Tuning an antibody Fv against a Kangiella NlpE domain protein

The target is an NlpE C-terminal OB domain-containing protein from Kangiella, or possibly one domain of it.

Target (residues unprefixed): MKTLIKVISIGVVIAMTQSCSIFEQSTSPVNATTSVTKGSYMYGSEVSSFQPCGTEKELWVIGDETITGELHNDYMEMVEKPYEQVFVRFRGHQLEKANEGFAADYDGQFKVTEVVTMQKDDICQ

Starting Fv (heavy chain H:, light chain L:, each numbered sequentially): VH: QVQLQQSGAELVRAGSSVKMSCKASGYQFLMYNMNWVKQRPGQGLEWIGYIVPFNDETSYNEKFKGKTTLTVDRSSSTAYMQLRSLTSEDAAVYFCARQSITLKPKPKSFFDSWGQGTTLTVSS VL: DIQMTQTTSSLSASLGDRVTISCRASQDISNNLNWYQQKPDGTVKLLIYYTSKLQSGVPSRFSGSGSGTDYSLTISNLEHEDIATYFCQQTYSLPFTFGGGTKLEIK

All structures and outcomes here are a structural model's predictions, unverified by experiment.

Suppose H:M31D, in CDR-H1, were introduced into the binder. What would happen to its binding?

Result: It would probably weaken greatly. H:M31 nestles against target Y43, G44, M76 and P82, and with aspartate the model cannot place the binder reliably. This largely nonpolar patch likely suits a flexible, greasy side chain better than a short, charged one.

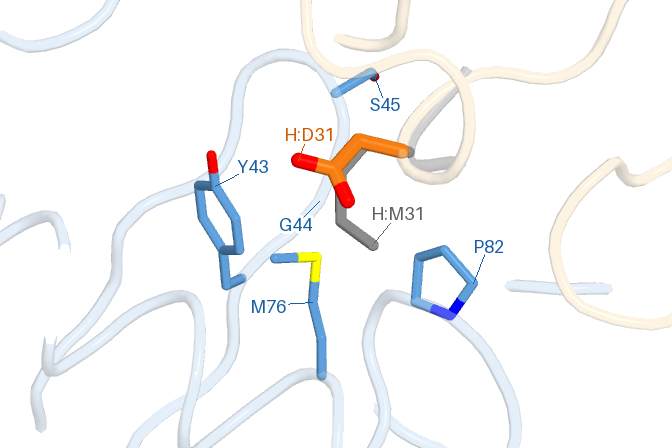
H:M31D laid onto the earlier pose, with the old side chain gray, the new one orange, and target Y43, G44, S45, M76 and P82 blue. Dashes in these pictures mark polar contacts in a single prediction; some don't hold up in repeat predictions, and the text doesn't count them.

How does H:F54R, in CDR-H2, fare against the current lead, still the starting design?

Result: It is predicted to fare far worse. The ring of H:F54 lies against M76 and the target loop from V79 to P82, while arginine yields no trustworthy pose. Despite the acidic E80, this surface seems to call for hydrophobic packing.

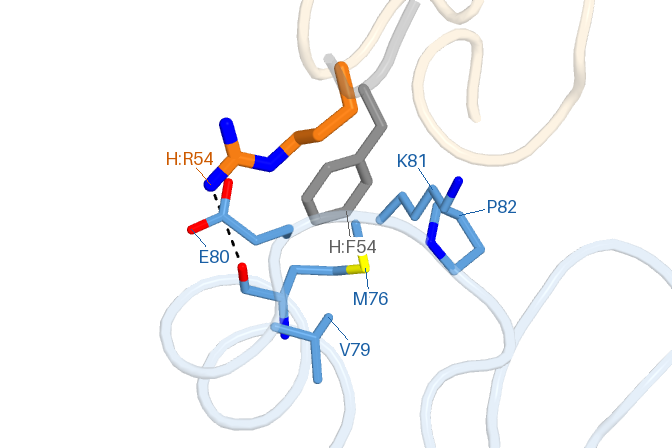
H:F54R with target M76, V79, E80, K81 and P82.

Does H:L30M/H:Y32R, in CDR-H1, bind more tightly or more loosely than the current lead?

Result: More loosely, the model predicts. Either residue at H:30 only grazes P82. H:Y32 packs against S45 and E46, hydrogen bonding to E46 and the S45 backbone. Arginine bonds to S45 and forms a salt bridge with E46, but the binder shifts and H:I101 loses its backbone-to-backbone hydrogen bond with E46. That loss may outweigh the new charge pair, though neither change is tested alone.

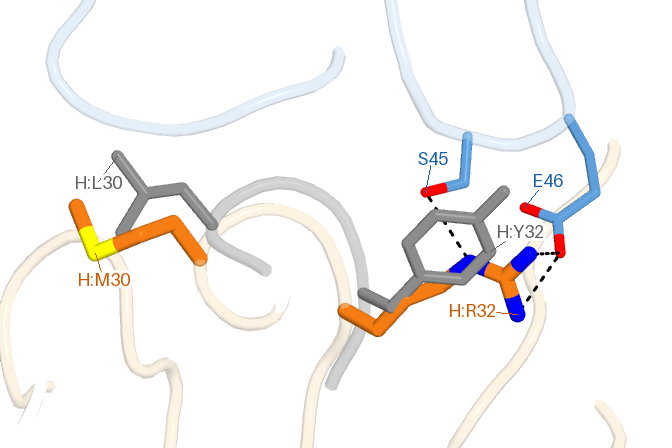
H:L30M/H:Y32R with target S45 and E46.

Does H:L30R improve binding, or is it a liability?

Result: Neither; it is predicted to be neutral and is not kept. The pose moves, and arginine brushes M76 as well as P82. Such slight contact suggests a tolerant position at the rim.

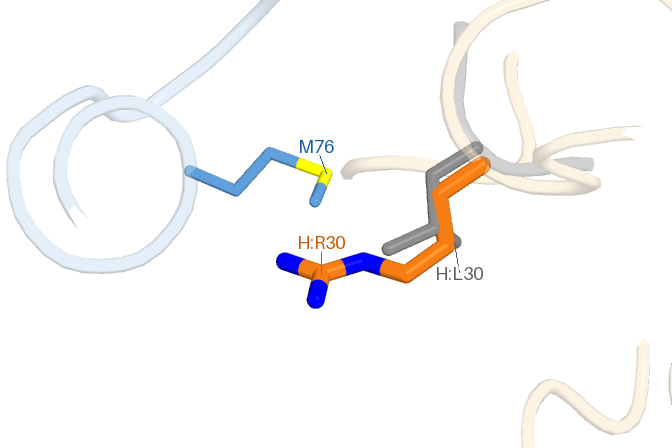
H:L30R with target M76.

Does H:Y50R/H:R98Y disrupt the binder's association with the target?

Result: Yes, predicted association suffers badly, and no dependable pose emerges. Beforehand, H:Y50 in CDR-H2 has no stable target contact and H:R98 in CDR-H3 only skims E46, so direct contacts do not explain the loss. Either residue might support the binder's own loops.

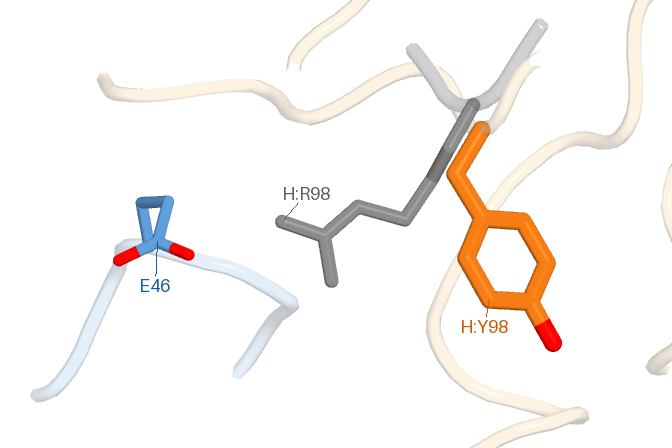
H:R98Y with target E46.

Suppose L:Y49L/L:Q55H were introduced. What would happen to binding?

Result: It would likely improve, and this variant becomes the current lead. Framework residue L:Y49 rests on target F102, whereas leucine makes no steady contact in this pose. Neither does the old or new residue at L:55, in CDR-L2. The binder shifts and L:K53 now meets F102, so the benefit may be indirect, and it cannot be assigned to either change.

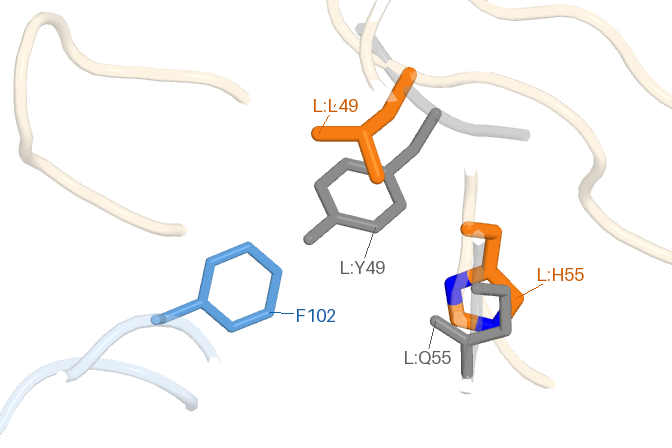
L:Y49L/L:Q55H with target F102.

How does L:K53R, in CDR-L2, compare with the current lead?

Result: It fares better in the model and is carried forward. As the pose adjusts, arginine keeps lysine's contact with F102 and adds a hydrogen bond to the G101 backbone and a salt bridge with D105. Its broad guanidinium group seems well suited to engaging a carbonyl and a carboxylate together.

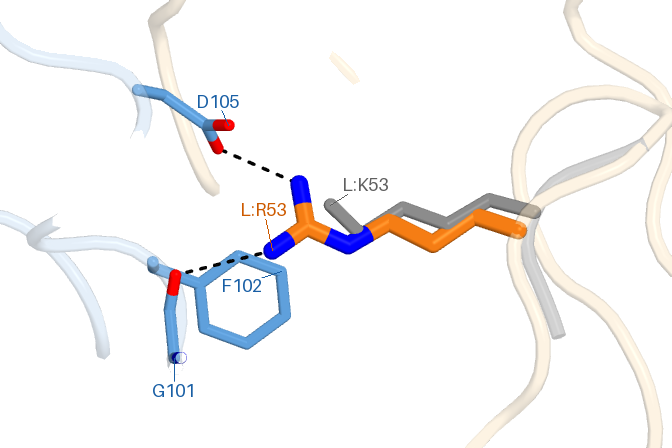
L:K53R with target G101, F102 and D105.

Would H:L103I/H:K104G, in CDR-H3, hold the target more tightly or more loosely than the current lead?

Result: Far more loosely, by prediction, with no reliable placement. H:L103 touches V47, while H:K104 lies along E58, D105 and Y106 and pairs its charge with E58. Glycine removes that side chain and may loosen the loop, and isoleucine's branching may fit poorly. This trial cannot separate the two.

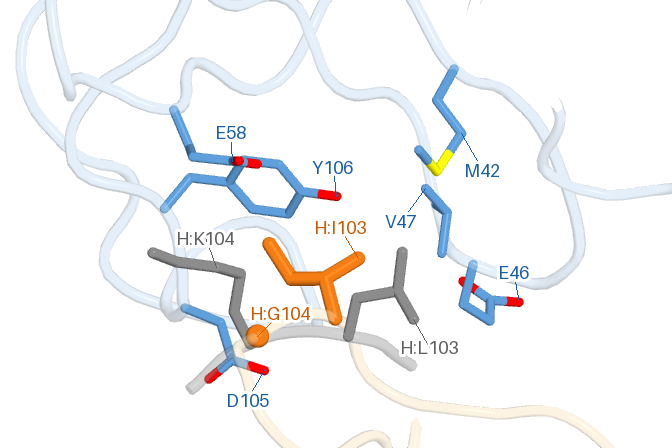
H:L103I/H:K104G with target residues including V47, E58, D105 and Y106.

Is H:F110W, in CDR-H3, an asset or a liability?

Result: Neither; predicted binding is about the same, and phenylalanine stays. The larger ring keeps the F102 contact and also reaches E46. Elsewhere, H:N33 and H:Y50 gain hydrogen bonds to the G11 backbone, while H:Y32 loses its bond to E46. The gains and the loss may offset each other.

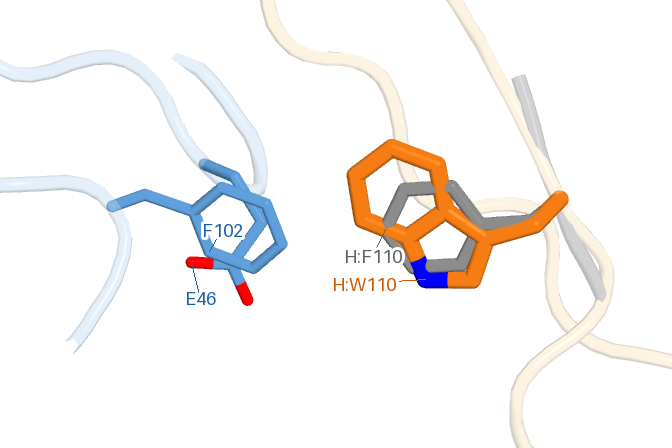
H:F110W with target E46 and F102, the old binder laid onto the new pose.

Does H:K104H disrupt association?

Result: No, modelled association is promoted, and the change joins the current lead. Histidine stays against E58 and Y106 but gives up the E58 salt bridge and the D105 contact, and H:Y32 loses its bond to E46. Meanwhile, H:T102 gains a hydrogen bond to the E46 backbone and H:L103 reaches Y83. The compact ring may let CDR-H3 seat better.

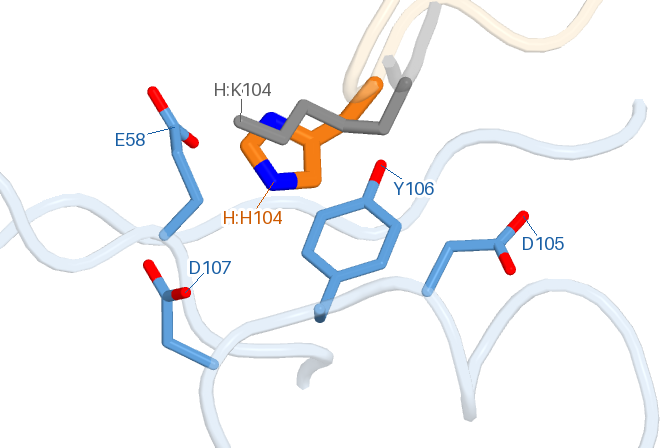
H:K104H with target E58, D105, Y106 and D107, the old binder laid onto the new pose.

Suppose CDR-H2 carried H:N55L. How would binding respond?

Result: It would probably weaken sharply. Asparagine hydrogen bonds to the backbone of E80, whereas leucine only leans on K81. Although H:H104 gains contact with D105, added packing apparently cannot replace that polar link.

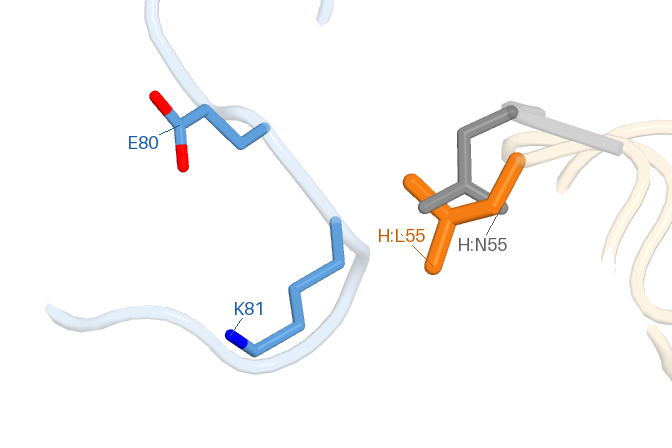
H:N55L with target E80 and K81.

How does H:V52N/H:H104R fare compared with the current lead?

Result: Far worse, according to the model. At H:52 in CDR-H2, valine has no persistent contact and asparagine just grazes K81 and P82. Arginine keeps histidine's packing partners, adds salt bridges with E58 and D107, and bonds to the D105 backbone. H:Y32 also regains its bond to E46. However, H:E57 loses its salt bridge with K81, and H:L103 leaves Y83. These losses may dominate, and either change could be responsible.

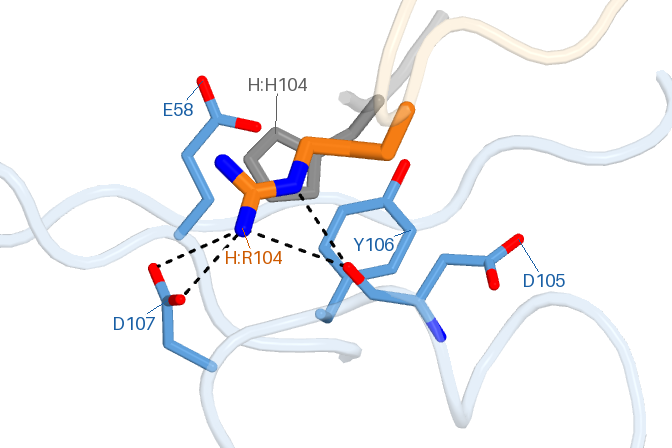
H:H104R with target E58, D105, Y106 and D107.

Does H:T102I, in CDR-H3, make binding tighter or looser?

Result: Much looser, as computed. Threonine packs against E46 and F102 and hydrogen bonds to the E46 backbone. Isoleucine touches V47 and F102 but has no hydroxyl for that bond. H:I101 also loses its backbone bond with E46, H:L103 leaves V47 and H:M31 leaves G44. New contacts from H:Y32 to E46 and H:I101 to Y83 do not compensate, suggesting that threonine helps align the loop.

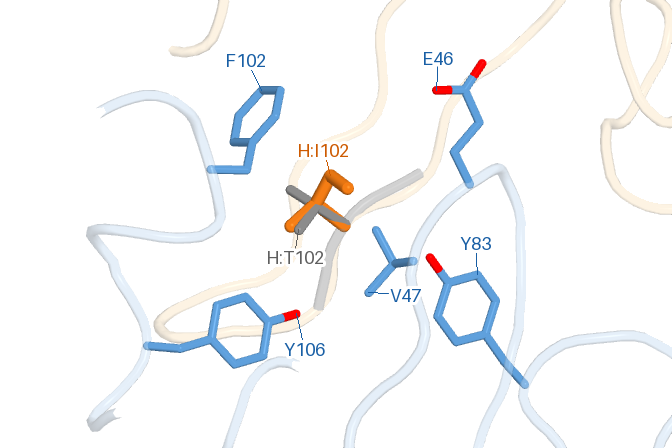
H:T102I with target E46, V47, Y83, F102 and Y106.

Does H:T102R help binding, or is it a liability?

Result: It is predicted to be a serious liability, leaving the pose uncertain. Although E46 offers an opposite charge, arginine is probably too long for the space threonine occupies beside E46 and F102.

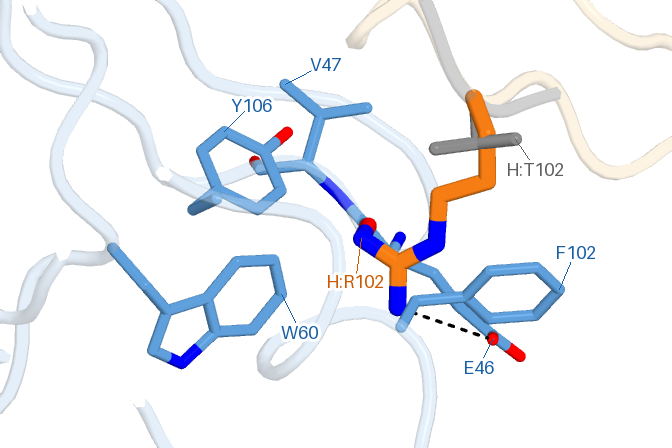
H:T102R with target E46, V47, W60, F102 and Y106.

Does H:P107V, in CDR-H3, disturb association with the target?

Result: Yes, severely in the model, which finds no convincing pose. Proline rests against target I10. Valine is also nonpolar, so the loss may reflect proline's restraint on the loop backbone more than that contact.

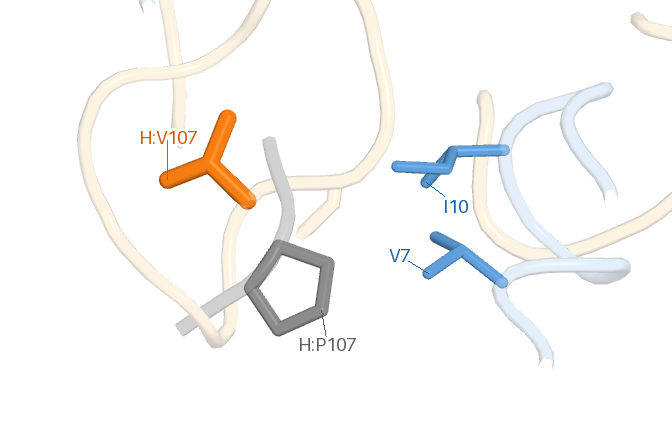
H:P107V laid onto the earlier pose, with target V7 and I10.

Suppose L:Y92K were introduced into CDR-L3. What would happen to binding?

Result: Probably little change, and tyrosine is retained. L:Y92 hydrogen bonds to S9 through its own backbone, while lysine makes no lasting contact. That bond appears to contribute little.

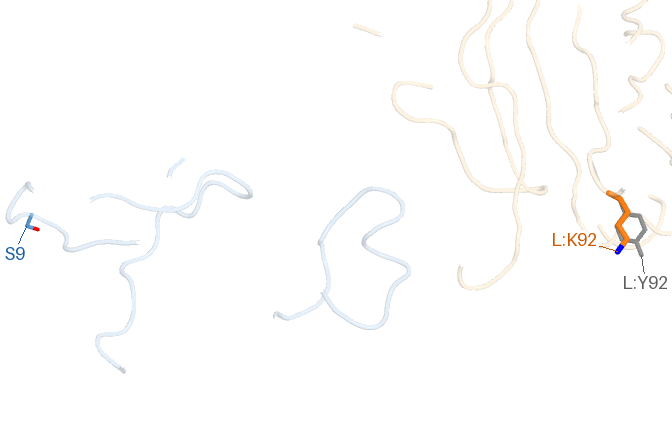
L:Y92K with target S9.

The best design overall carries H:K104H and L:Y49L/L:K53R/L:Q55H. It has a confidently modelled interface and is predicted to bind far better than the starting design.

Final Fv: VH: QVQLQQSGAELVRAGSSVKMSCKASGYQFLMYNMNWVKQRPGQGLEWIGYIVPFNDETSYNEKFKGKTTLTVDRSSSTAYMQLRSLTSEDAAVYFCARQSITLHPKPKSFFDSWGQGTTLTVSS VL: DIQMTQTTSSLSASLGDRVTISCRASQDISNNLNWYQQKPDGTVKLLILYTSRLHSGVPSRFSGSGSGTDYSLTISNLEHEDIATYFCQQTYSLPFTFGGGTKLEIK

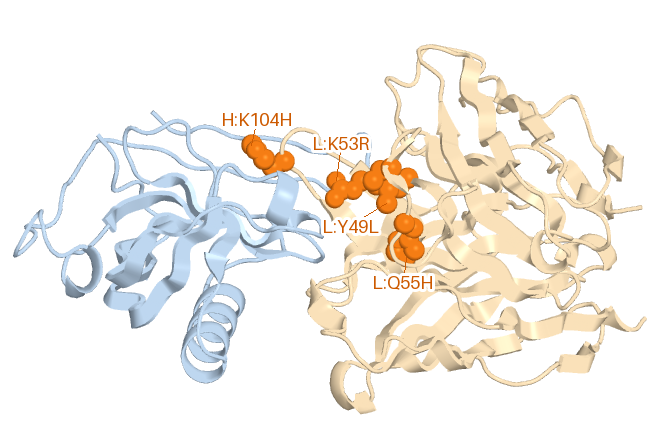
The whole final complex, with the target pale blue, the binder pale orange and side chains that differ from the start as orange spheres.

The predictions favor hydrophobic side chains on the target's M76 and P82 patch, supplied by H:M31 and H:F54. Beside them, they favor a polar side chain like H:N55 that can bond to the E80 backbone, with H:E57 pairing with K81. Along S45 to V47, the modelled interface relies on hydrogen bonds from H:Y32, the backbones of H:M31 and H:I101, and the small hydroxyl-bearing H:T102, with nonpolar H:L103 covering V47 and Y83.

Around G101, F102 and D105, the predictions prefer arginine to lysine at L:53, with H:F110 and, in the final pose, L:L49 also against F102. They favor histidine at H:104, facing E58 and Y106, and proline at H:107. The neutral changes at H:30, H:110 and L:92 suggest some latitude there.

The predictions argue against putting charge on the hydrophobic patch, replacing the side chains that bond to the target backbone at H:55 and H:102, or removing the proline at H:107. They also caution against adding salt bridges to this acidic surface when existing contacts are lost in exchange.